# Reading a Helical Interface: Substitutions Against a DUF413 Domain Protein

The most distinctive feature of this site is a histidine on a target helix, approached by the binder from two sides. Near it the target helix also carries acidic residues and a methionine, and beyond lie strands and loops rich in aromatic and nonpolar side chains. The target is a DUF413 domain-containing protein from Enterobacterales, and the binder is an 85-residue minibinder. All structures and outcomes here are computed, not measured, and would need laboratory confirmation.

Target sequence: MNDEQQHKKYREMDFLLPAWLERQFSHQENMELELNGCWIRALEQGVLNPINIEHQHLLDVVTGKAEPSTLLEQTWLKYKKLSANGCPCEVCAGVGYYDNPKTGERETCYGCHGAGRVGCTPVQITVEGHYSK

Starting binder sequence: QSALEYLQIFASDELTAAAGRFVRKAIVKNKSGKKLSVDDVYEAAKNNPDVMKAVSDFAEIYGVSIEEALEVLRPRIEQALKEIQ

Predicted starting complex, target first:
Amino acid sequence: MNDEQQHKKYREMDFLLPAWLERQFSHQENMELELNGCWIRALEQGVLNPINIEHQHLLDVVTGKAEPSTLLEQTWLKYKKLSANGCPCEVCAGVGYYDNPKTGERETCYGCHGAGRVGCTPVQITVEGHYSK
Amino acid sequence: QSALEYLQIFASDELTAAAGRFVRKAIVKNKSGKKLSVDDVYEAAKNNPDVMKAVSDFAEIYGVSIEEALEVLRPRIEQALKEIQ
Repeated sequence: MNDEQQHKKYREMDFLLPAWLERQFSHQENMELELNGCWIRALEQGVLNPINIEHQHLLDVVTGKAEPSTLLEQTWLKYKKLSANGCPCEVCAGVGYYDNPKTGERETCYGCHGAGRVGCTPVQITVEGHYSK
Repeated sequence: QSALEYLQIFASDELTAAAGRFVRKAIVKNKSGKKLSVDDVYEAAKNNPDVMKAVSDFAEIYGVSIEEALEVLRPRIEQALKEIQ
């Protein structure tokens, strides 16, 4: 599969944004992520190679070498910032682990299962009516 | 804040997010060149399992019927269409 076919494949994939992140974006921002998110992530991860100057500019923005100029570029930087900070997991406040002060050992946060970021594993709420009784 | 009040806020936010996601996808797929009607999008949303899970969760947490939760869904779809179109 050549580079153009690979890029097209990733632009056709659905980008899944969890609801806690989704509500922090406007409808226009969410549309940018839903249409382009898999593709930008693949470029950022080196799975796709840039094939034009626009792709290179996007990579430069993502790596801090250029200022964002499009809604897509601005939205992706916002997404990276928010997904890294996230909504705080109530157990670990978004850190993903604890350092035990007596042993110095790192313990995995049971609330987010060690994702290291809250946005990777949203807090689960049981809706089976446990509180309605 | 009680645990129930937190769950109600969460269920309401999830319903709004589900409505927004569904409306955005409908807008992207709309090739007609005409604005989507609230009625058509609402009827289609009732066939979407992700939307209906949010509706069902809302109904359970608020202690209302599915029909009552759908009455809450409809204006959220309408608002999203207004904001995008």

The histidine is target His27. In the starting design, binder Arg24 on helix 1 hydrogen-bonds to it and forms salt bridges with target Glu22 and Glu34, while binder Glu83 and Ile84 reach it from helix 4. Farther along helix 1, binder Ala3 packs against target Tyr131, Ala17 against Ala19 and Val28 against Leu35.

## Step 1: N48D/A80T

Two substitutions are made in the starting design. Asn48 lies in a binder loop without steady target contact, and Ala80 on helix 4 only grazes target His27.

The modelled interface improves. Asp48 still touches nothing steadily, and Thr80 makes the same light contact as before. The binder shifts, however: Tyr6 now packs on target Thr121, Glu14 hydrogen-bonds to the backbone of Ala19, and Ile27 meets Met31. The direct contacts of the two new residues don't explain the gain. This design becomes the current lead.

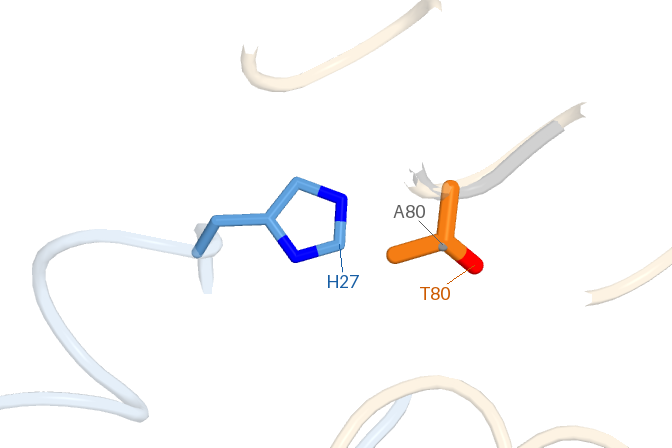
A80T near target His27, with the old side chain gray, the new one orange and the target blue. Here and below, any dashes link polar atoms that lie close in one sampled model; the discussion ignores those that don't recur across predictions.

## Step 2: Y6H/D13Q/E78A

In the current lead, Tyr6 packs on target Thr121 and Pro122, Asp13 forms a salt bridge with target Arg23, and Glu78 has no steady contact.

Predicted affinity falls, and the lead stays in place. His6 moves to target Tyr98, Gln13 merely rests against Arg23, and Ala78 remains idle. Glu14 also loses its hydrogen bond to Ala19. A likely contributor is Gln13, which is uncharged and cannot keep the salt bridge.

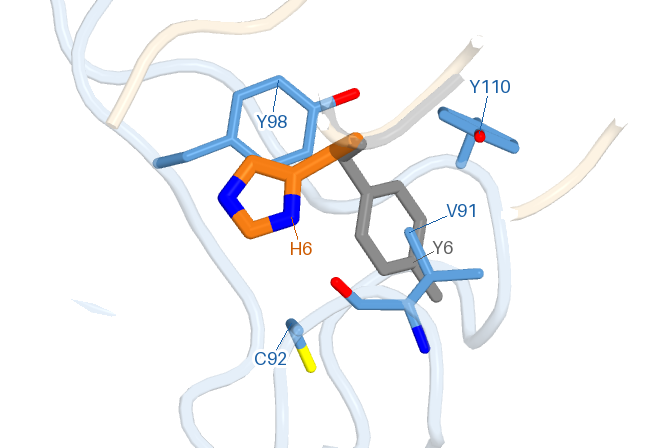
Y6H near target Val91, Cys92, Tyr98 and Tyr110.

## Step 3: R24Q/E83Q/I84L

This set surrounds target His27. Arg24 bonds to it, pairs with Glu22 and Glu34, and packs on Asn30 and Met31; Glu83 hydrogen-bonds to the histidine; Ile84 packs on it and on Met31.

The variant underperforms the current lead in silico by a large margin and is dropped. The model no longer places the binder with confidence, so no new contacts can be read. Glutamine's lack of charge at position 24, facing two target glutamates, may be part of the cause, but the three changes are not separated.

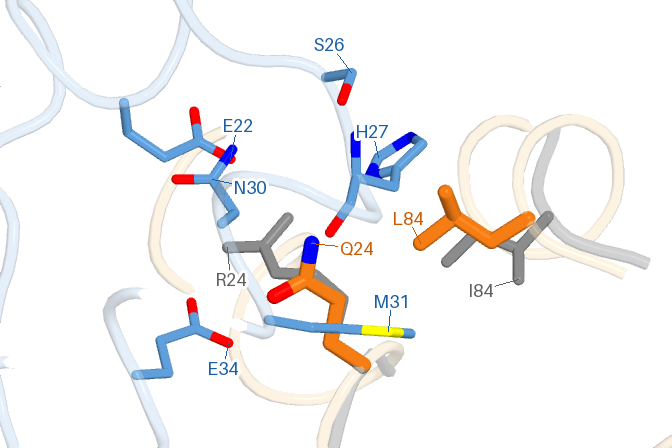
R24Q and I84L near target Glu22, Ser26, His27, Asn30, Met31 and Glu34.

## Step 4: Y6R/S12A/S37D

Tyr6 again gives up its packing on target Thr121 and Pro122, this time for a charged residue. Ser12 on helix 1 and Ser37 in a loop have no steady target contact.

Predicted affinity is essentially unchanged, so the current lead remains. Arg6 packs on target Cys92 and Tyr98, while Ala12 and Asp37 stay uninvolved. In the shifted pose Phe10 gains packing on Glu90 and Ile125, but Glu14 loses its hydrogen bond to Ala19 and sits near Glu90, a like charge. These gains and losses may roughly cancel.

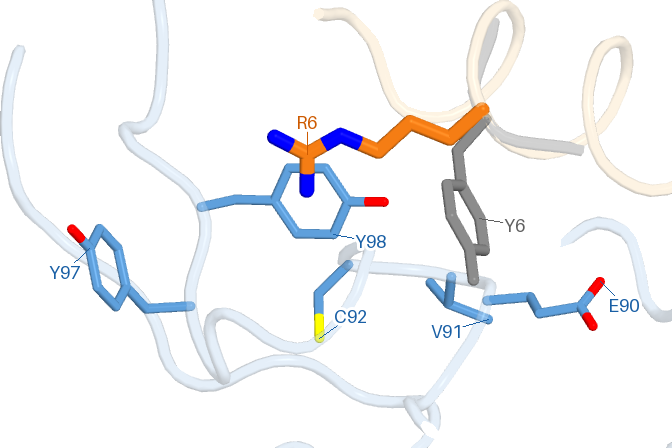
Y6R near target Glu90, Val91, Cys92, Tyr97 and Tyr98.

## Step 5: D13I/E14W/R24D

Three charged residues of helix 1 change together: Asp13, paired with target Arg23; Glu14, bonded to the backbone of Ala19; and Arg24, at the center of the Glu22, His27 and Glu34 cluster.

The modelled interface deteriorates severely, without a reliable binding pose, and the lead is kept. Asp24 would bring negative charge toward two target glutamates, a plausible source of repulsion, though the other two changes may matter as well.

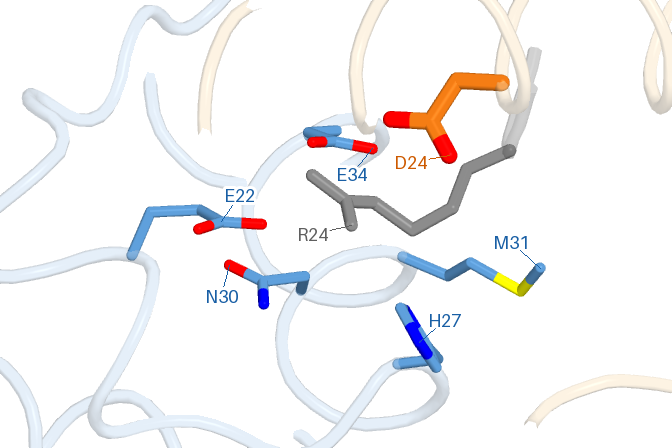
R24D near target Glu22, His27, Asn30, Met31 and Glu34.

## Step 6: E14D/R21L/I84V

Glu14 bonds to the backbone of target Ala19. Arg21 lightly touches Leu16, Leu17 and Glu34, and Ile84 packs on His27 and Met31. Each replacement is shorter or smaller, and leucine also removes a charge.

Predicted affinity falls sharply, and this variant is not carried forward. The binder's placement becomes uncertain, so the new side chains cannot be assigned contacts. Asp14 keeps the negative charge but is shorter, which may weaken its reach to Ala19; the set does not isolate that effect.

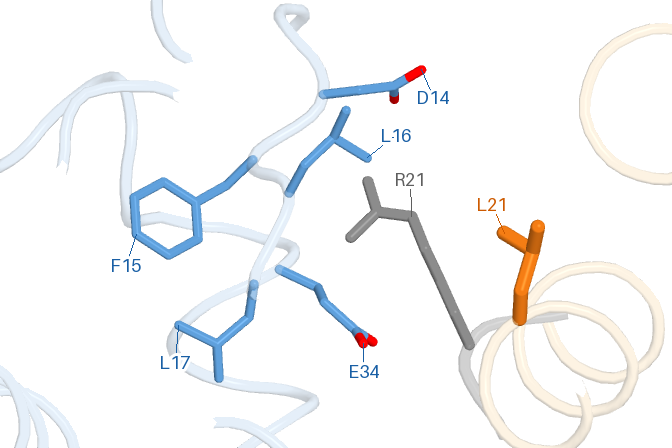
R21L near target Asp14, Phe15, Leu16, Leu17 and Glu34.

## Step 7: A3P/Y6H/T80A

Ala3, near the start of helix 1, has no steady contact in the current lead. Tyr6 packs on target Thr121 and Pro122, and Thr80 grazes His27. The last substitution restores the starting residue.

In silico the variant performs about as well as the current lead, which is retained. Pro3 packs on target Tyr98, His6 on Cys92 and Ala93, and Ala80 still only grazes His27. Phe10 and Val28 gain packing, while Glu14's hydrogen bond and the Met31 contacts of Ile27 and Ile84 disappear. New packing may offset what is lost.

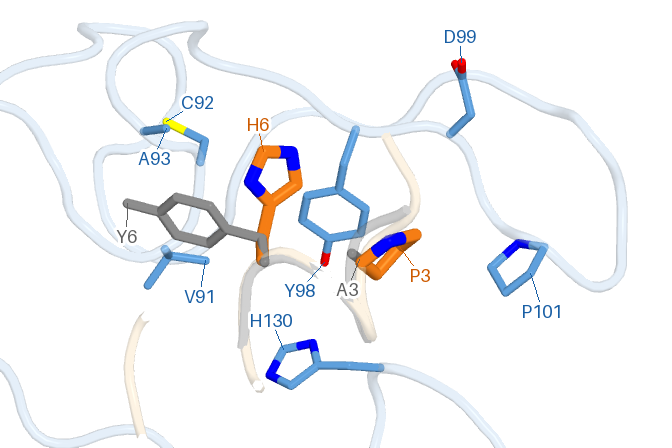
Y6H and A3P near target Val91, Cys92, Ala93, Tyr98, Asp99, Pro101 and His130.

## Step 8: D13T/E14D/R21Q

Helix 1 changes at Asp13, which pairs with target Arg23; at Glu14, which bonds to Ala19; and at Arg21, which lies lightly against Leu16, Leu17 and Glu34.

A large predicted loss follows, with no trustworthy pose, and the lead is unchanged. Threonine has no charge with which to answer Arg23, one likely weakness among three candidates.

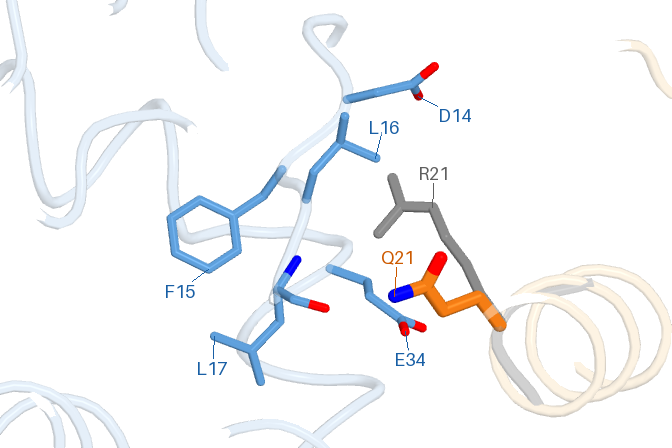
R21Q near target Asp14, Phe15, Leu16, Leu17 and Glu34.

## Step 9: L7M/F10Y

Leu7 and Phe10 sit on helix 1, and neither has a steady target contact in the current lead.

The modelled interface neither improves nor deteriorates appreciably, so the lead stands. Met7 remains without a steady contact, while Tyr10 packs on target His113. Val28 gains Leu35, but Tyr6 loses Thr121, so one contact may simply be traded for another.

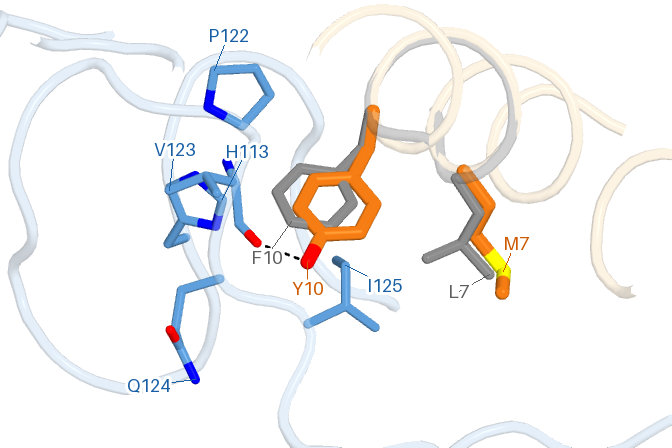
F10Y and L7M near target His113, Pro122, Val123, Gln124 and Ile125.

## Step 10: D13S/E14L/R21H

The same stretch of helix 1 is altered with different side chains, giving up the Asp13 pairing with target Arg23, the Glu14 bond to Ala19 and the light Arg21 contacts.

The variant falls far behind the current lead in predicted binding and is set aside, its pose unresolved. Leucine's nonpolar side chain cannot replace glutamate's hydrogen bond, which may contribute.

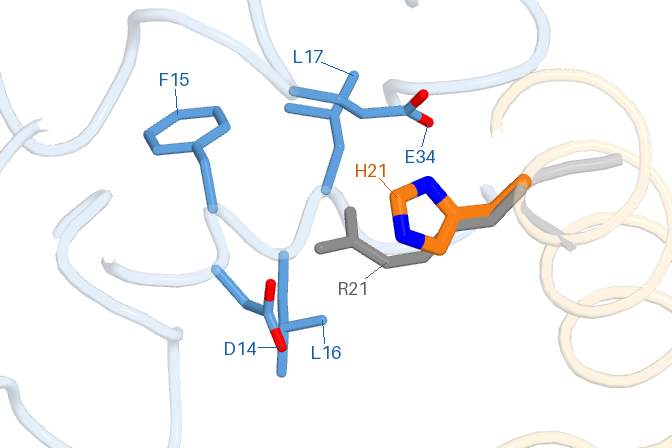
R21H near target Asp14, Phe15, Leu16, Leu17 and Glu34.

## Step 11: D13W/R21I/R24Y

Asp13 pairs with target Arg23, Arg21 skims Leu16, Leu17 and Glu34, and Arg24 holds the Glu22, His27 and Glu34 cluster. All three become uncharged, two of them aromatic.

Predicted affinity drops steeply, and the lead survives. No dependable contacts emerge. Tyrosine is large, but it lacks the positive charge that suits target Glu22 and Glu34, a probable though unisolated cause.

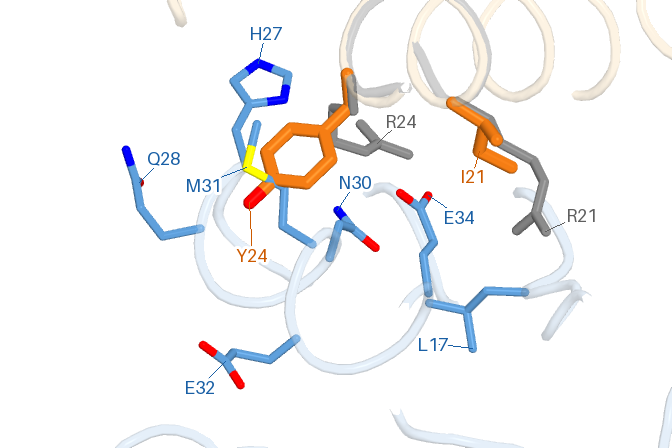
R24Y and R21I near target Leu17, His27, Gln28, Asn30, Met31, Glu32 and Glu34.

## Step 12: F10Y/D50L/E60Y

Phe10 on helix 1 and Asp50 and Glu60 on helix 3 all lack steady target contacts in the current lead. Two acidic residues give way to a nonpolar one and an aromatic one.

The variant outperforms the lead in silico by a wide margin and replaces it. Tyr10 packs on target Glu90 and Ile125, Leu50 on Leu16, and Tyr60 on Val127. The shifted pose also brings Gln1 into a backbone-to-backbone hydrogen bond with Asp99, Ser2 onto Pro101 and Ala3 onto Tyr98. Nonpolar and aromatic surface facing nonpolar target residues probably helps, but credit cannot be divided among the three.

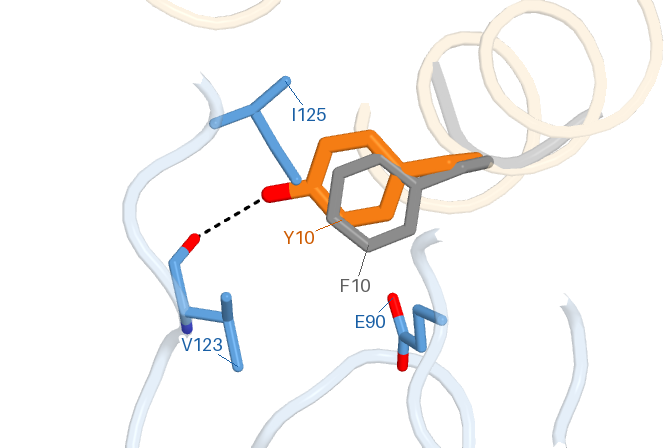
F10Y near target Glu90, Val123 and Ile125.

## Step 13: Y6F/R24Q

In the new lead, Tyr6 packs on target Cys92, Ala93, Val95 and Tyr98. Arg24 keeps its salt bridges to Glu22 and Glu34 and its hydrogen bond to His27.

The modelled interface deteriorates greatly, its pose no longer confident, and the lead remains. Phenylalanine preserves the aromatic ring, whereas glutamine discards a charge, so position 24 is the likelier culprit; the pairing leaves this unproven.

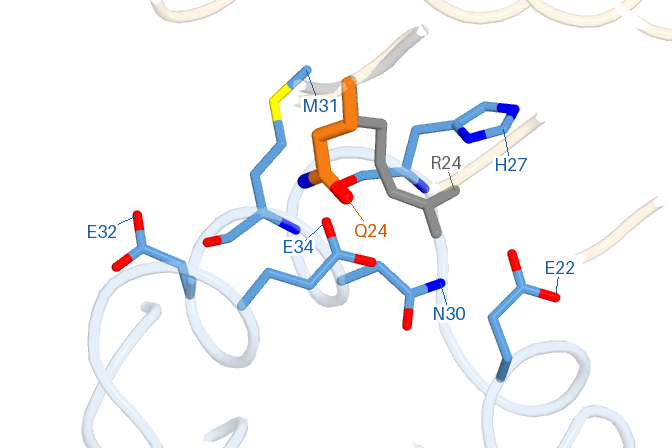
R24Q near target Glu22, His27, Asn30, Met31, Glu32 and Glu34.

## Step 14: S2G/I27L/E83Q

Ser2, in the loop before helix 1, packs on target Pro101. Ile27 packs on Met31, and Glu83 hydrogen-bonds to His27.

Predicted affinity falls by a large amount, leaving the lead in place. Gln83 keeps its hydrogen bond to His27, but Gly2 and Leu27 have no steady contact. Gln1 loses its bond to Asp99 as well. Glycine has no side chain to cover Pro101, which may account for part of the loss.

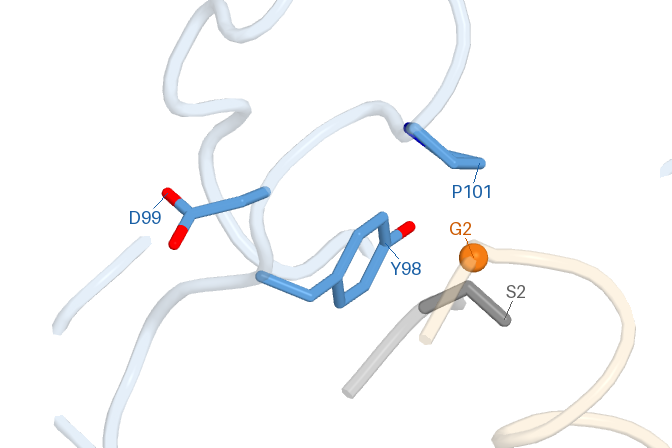
S2G near target Tyr98, Asp99 and Pro101.

## Step 15: Y6N/I27S/V28L

Tyr6 covers target Cys92, Ala93, Val95 and Tyr98; Ile27 packs on Met31; and Val28 touches Met31 and Leu35.

The variant underperforms the lead in silico, clearly but less drastically than in the preceding step. Asn6 hydrogen-bonds to the backbone of target Val91 and packs on Val91 and Cys92. Ser27 only brushes Met31, while Leu28 keeps both of its predecessor's contacts. The smaller, more polar residues at 6 and 27 probably cover less nonpolar surface. The lead is retained.

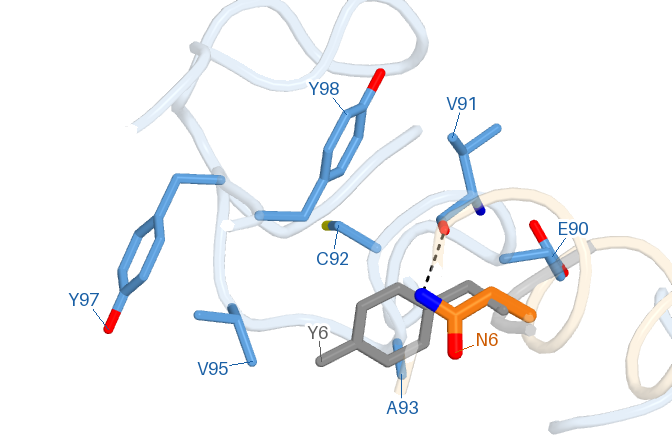
Y6N near target Glu90, Val91, Cys92, Ala93, Val95, Tyr97 and Tyr98.

## Step 16: L4R/K25L/V28W

Leu4 packs on target Tyr131, Lys25 grazes Asp14, and Val28 packs on Met31 and Leu35.

A large predicted decline results, and the variant is rejected. Arg4 has no steady contact, Leu25 lightly meets Met31 and Leu35, and Trp28 keeps Val28's partners. Ser2, Ile27 and Ile84 lose packing elsewhere. Replacing nonpolar Leu4 with a charged residue may cost the Tyr131 contact, though the bulkier Trp28 could also be involved.

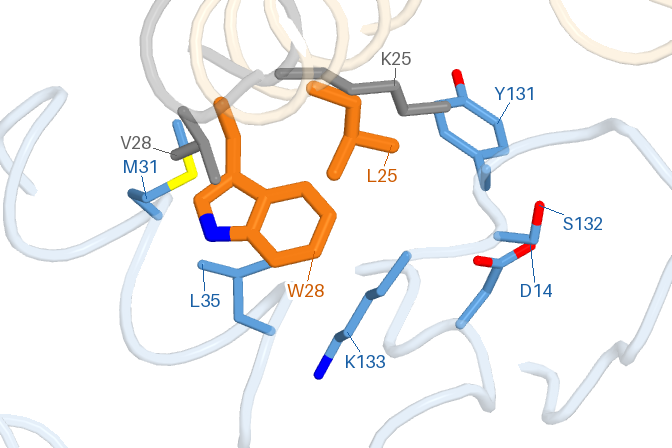
V28W and K25L near target Asp14, Met31, Leu35, Tyr131, Ser132 and Lys133.

## The best design

The best design is the one from Step 12. It carries N48D/A80T/F10Y/D50L/E60Y relative to the start, and its predicted binding is far better.

Final binder sequence: QSALEYLQIYASDELTAAAGRFVRKAIVKNKSGKKLSVDDVYEAAKNDPLVMKAVSDFAYIYGVSIEEALEVLRPRIEQTLKEIQ

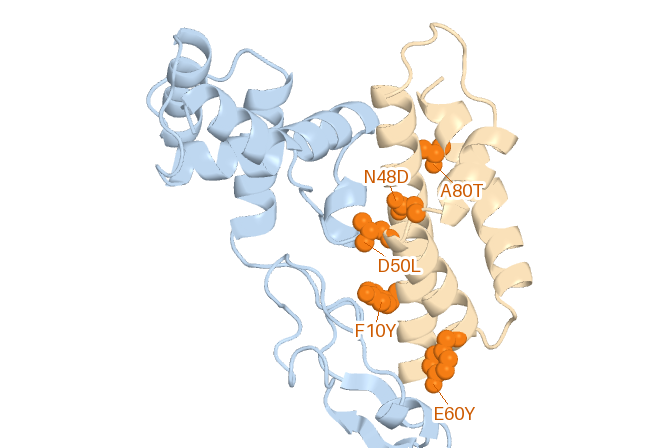
The whole final complex, with the target pale blue, the binder pale orange and the side chains that differ from the start as orange spheres.

## What this target wants from a binder

The predictions favor a positively charged arginine at binder position 24, facing target Glu22, His27 and Glu34. Glutamine, aspartate and tyrosine there all accompany large losses, though always alongside other changes. They also favor aspartate at 13, opposite target Arg23. Keeping Glu14 and Arg21 looks prudent, but their replacements were never tested alone, and Glu14's hydrogen bond disappears in two variants that hold level.

Nonpolar side chains suit positions 4, 27, 28 and 84, near target Tyr131, Met31, Leu35 and His27. Position 6 is more forgiving: histidine and arginine each appear in a variant that holds level, yet tyrosine covers the Cys92 to Tyr98 surface well in the best design. Tyr10, Leu50 and Tyr60 are favored as a group; F10Y with L7M brought no clear change, so tyrosine at 10 may not be enough by itself. The main things to avoid are losing charge opposite target Arg23 or the Glu22 and Glu34 pair, and placing polar or charged side chains where the binder covers nonpolar surface.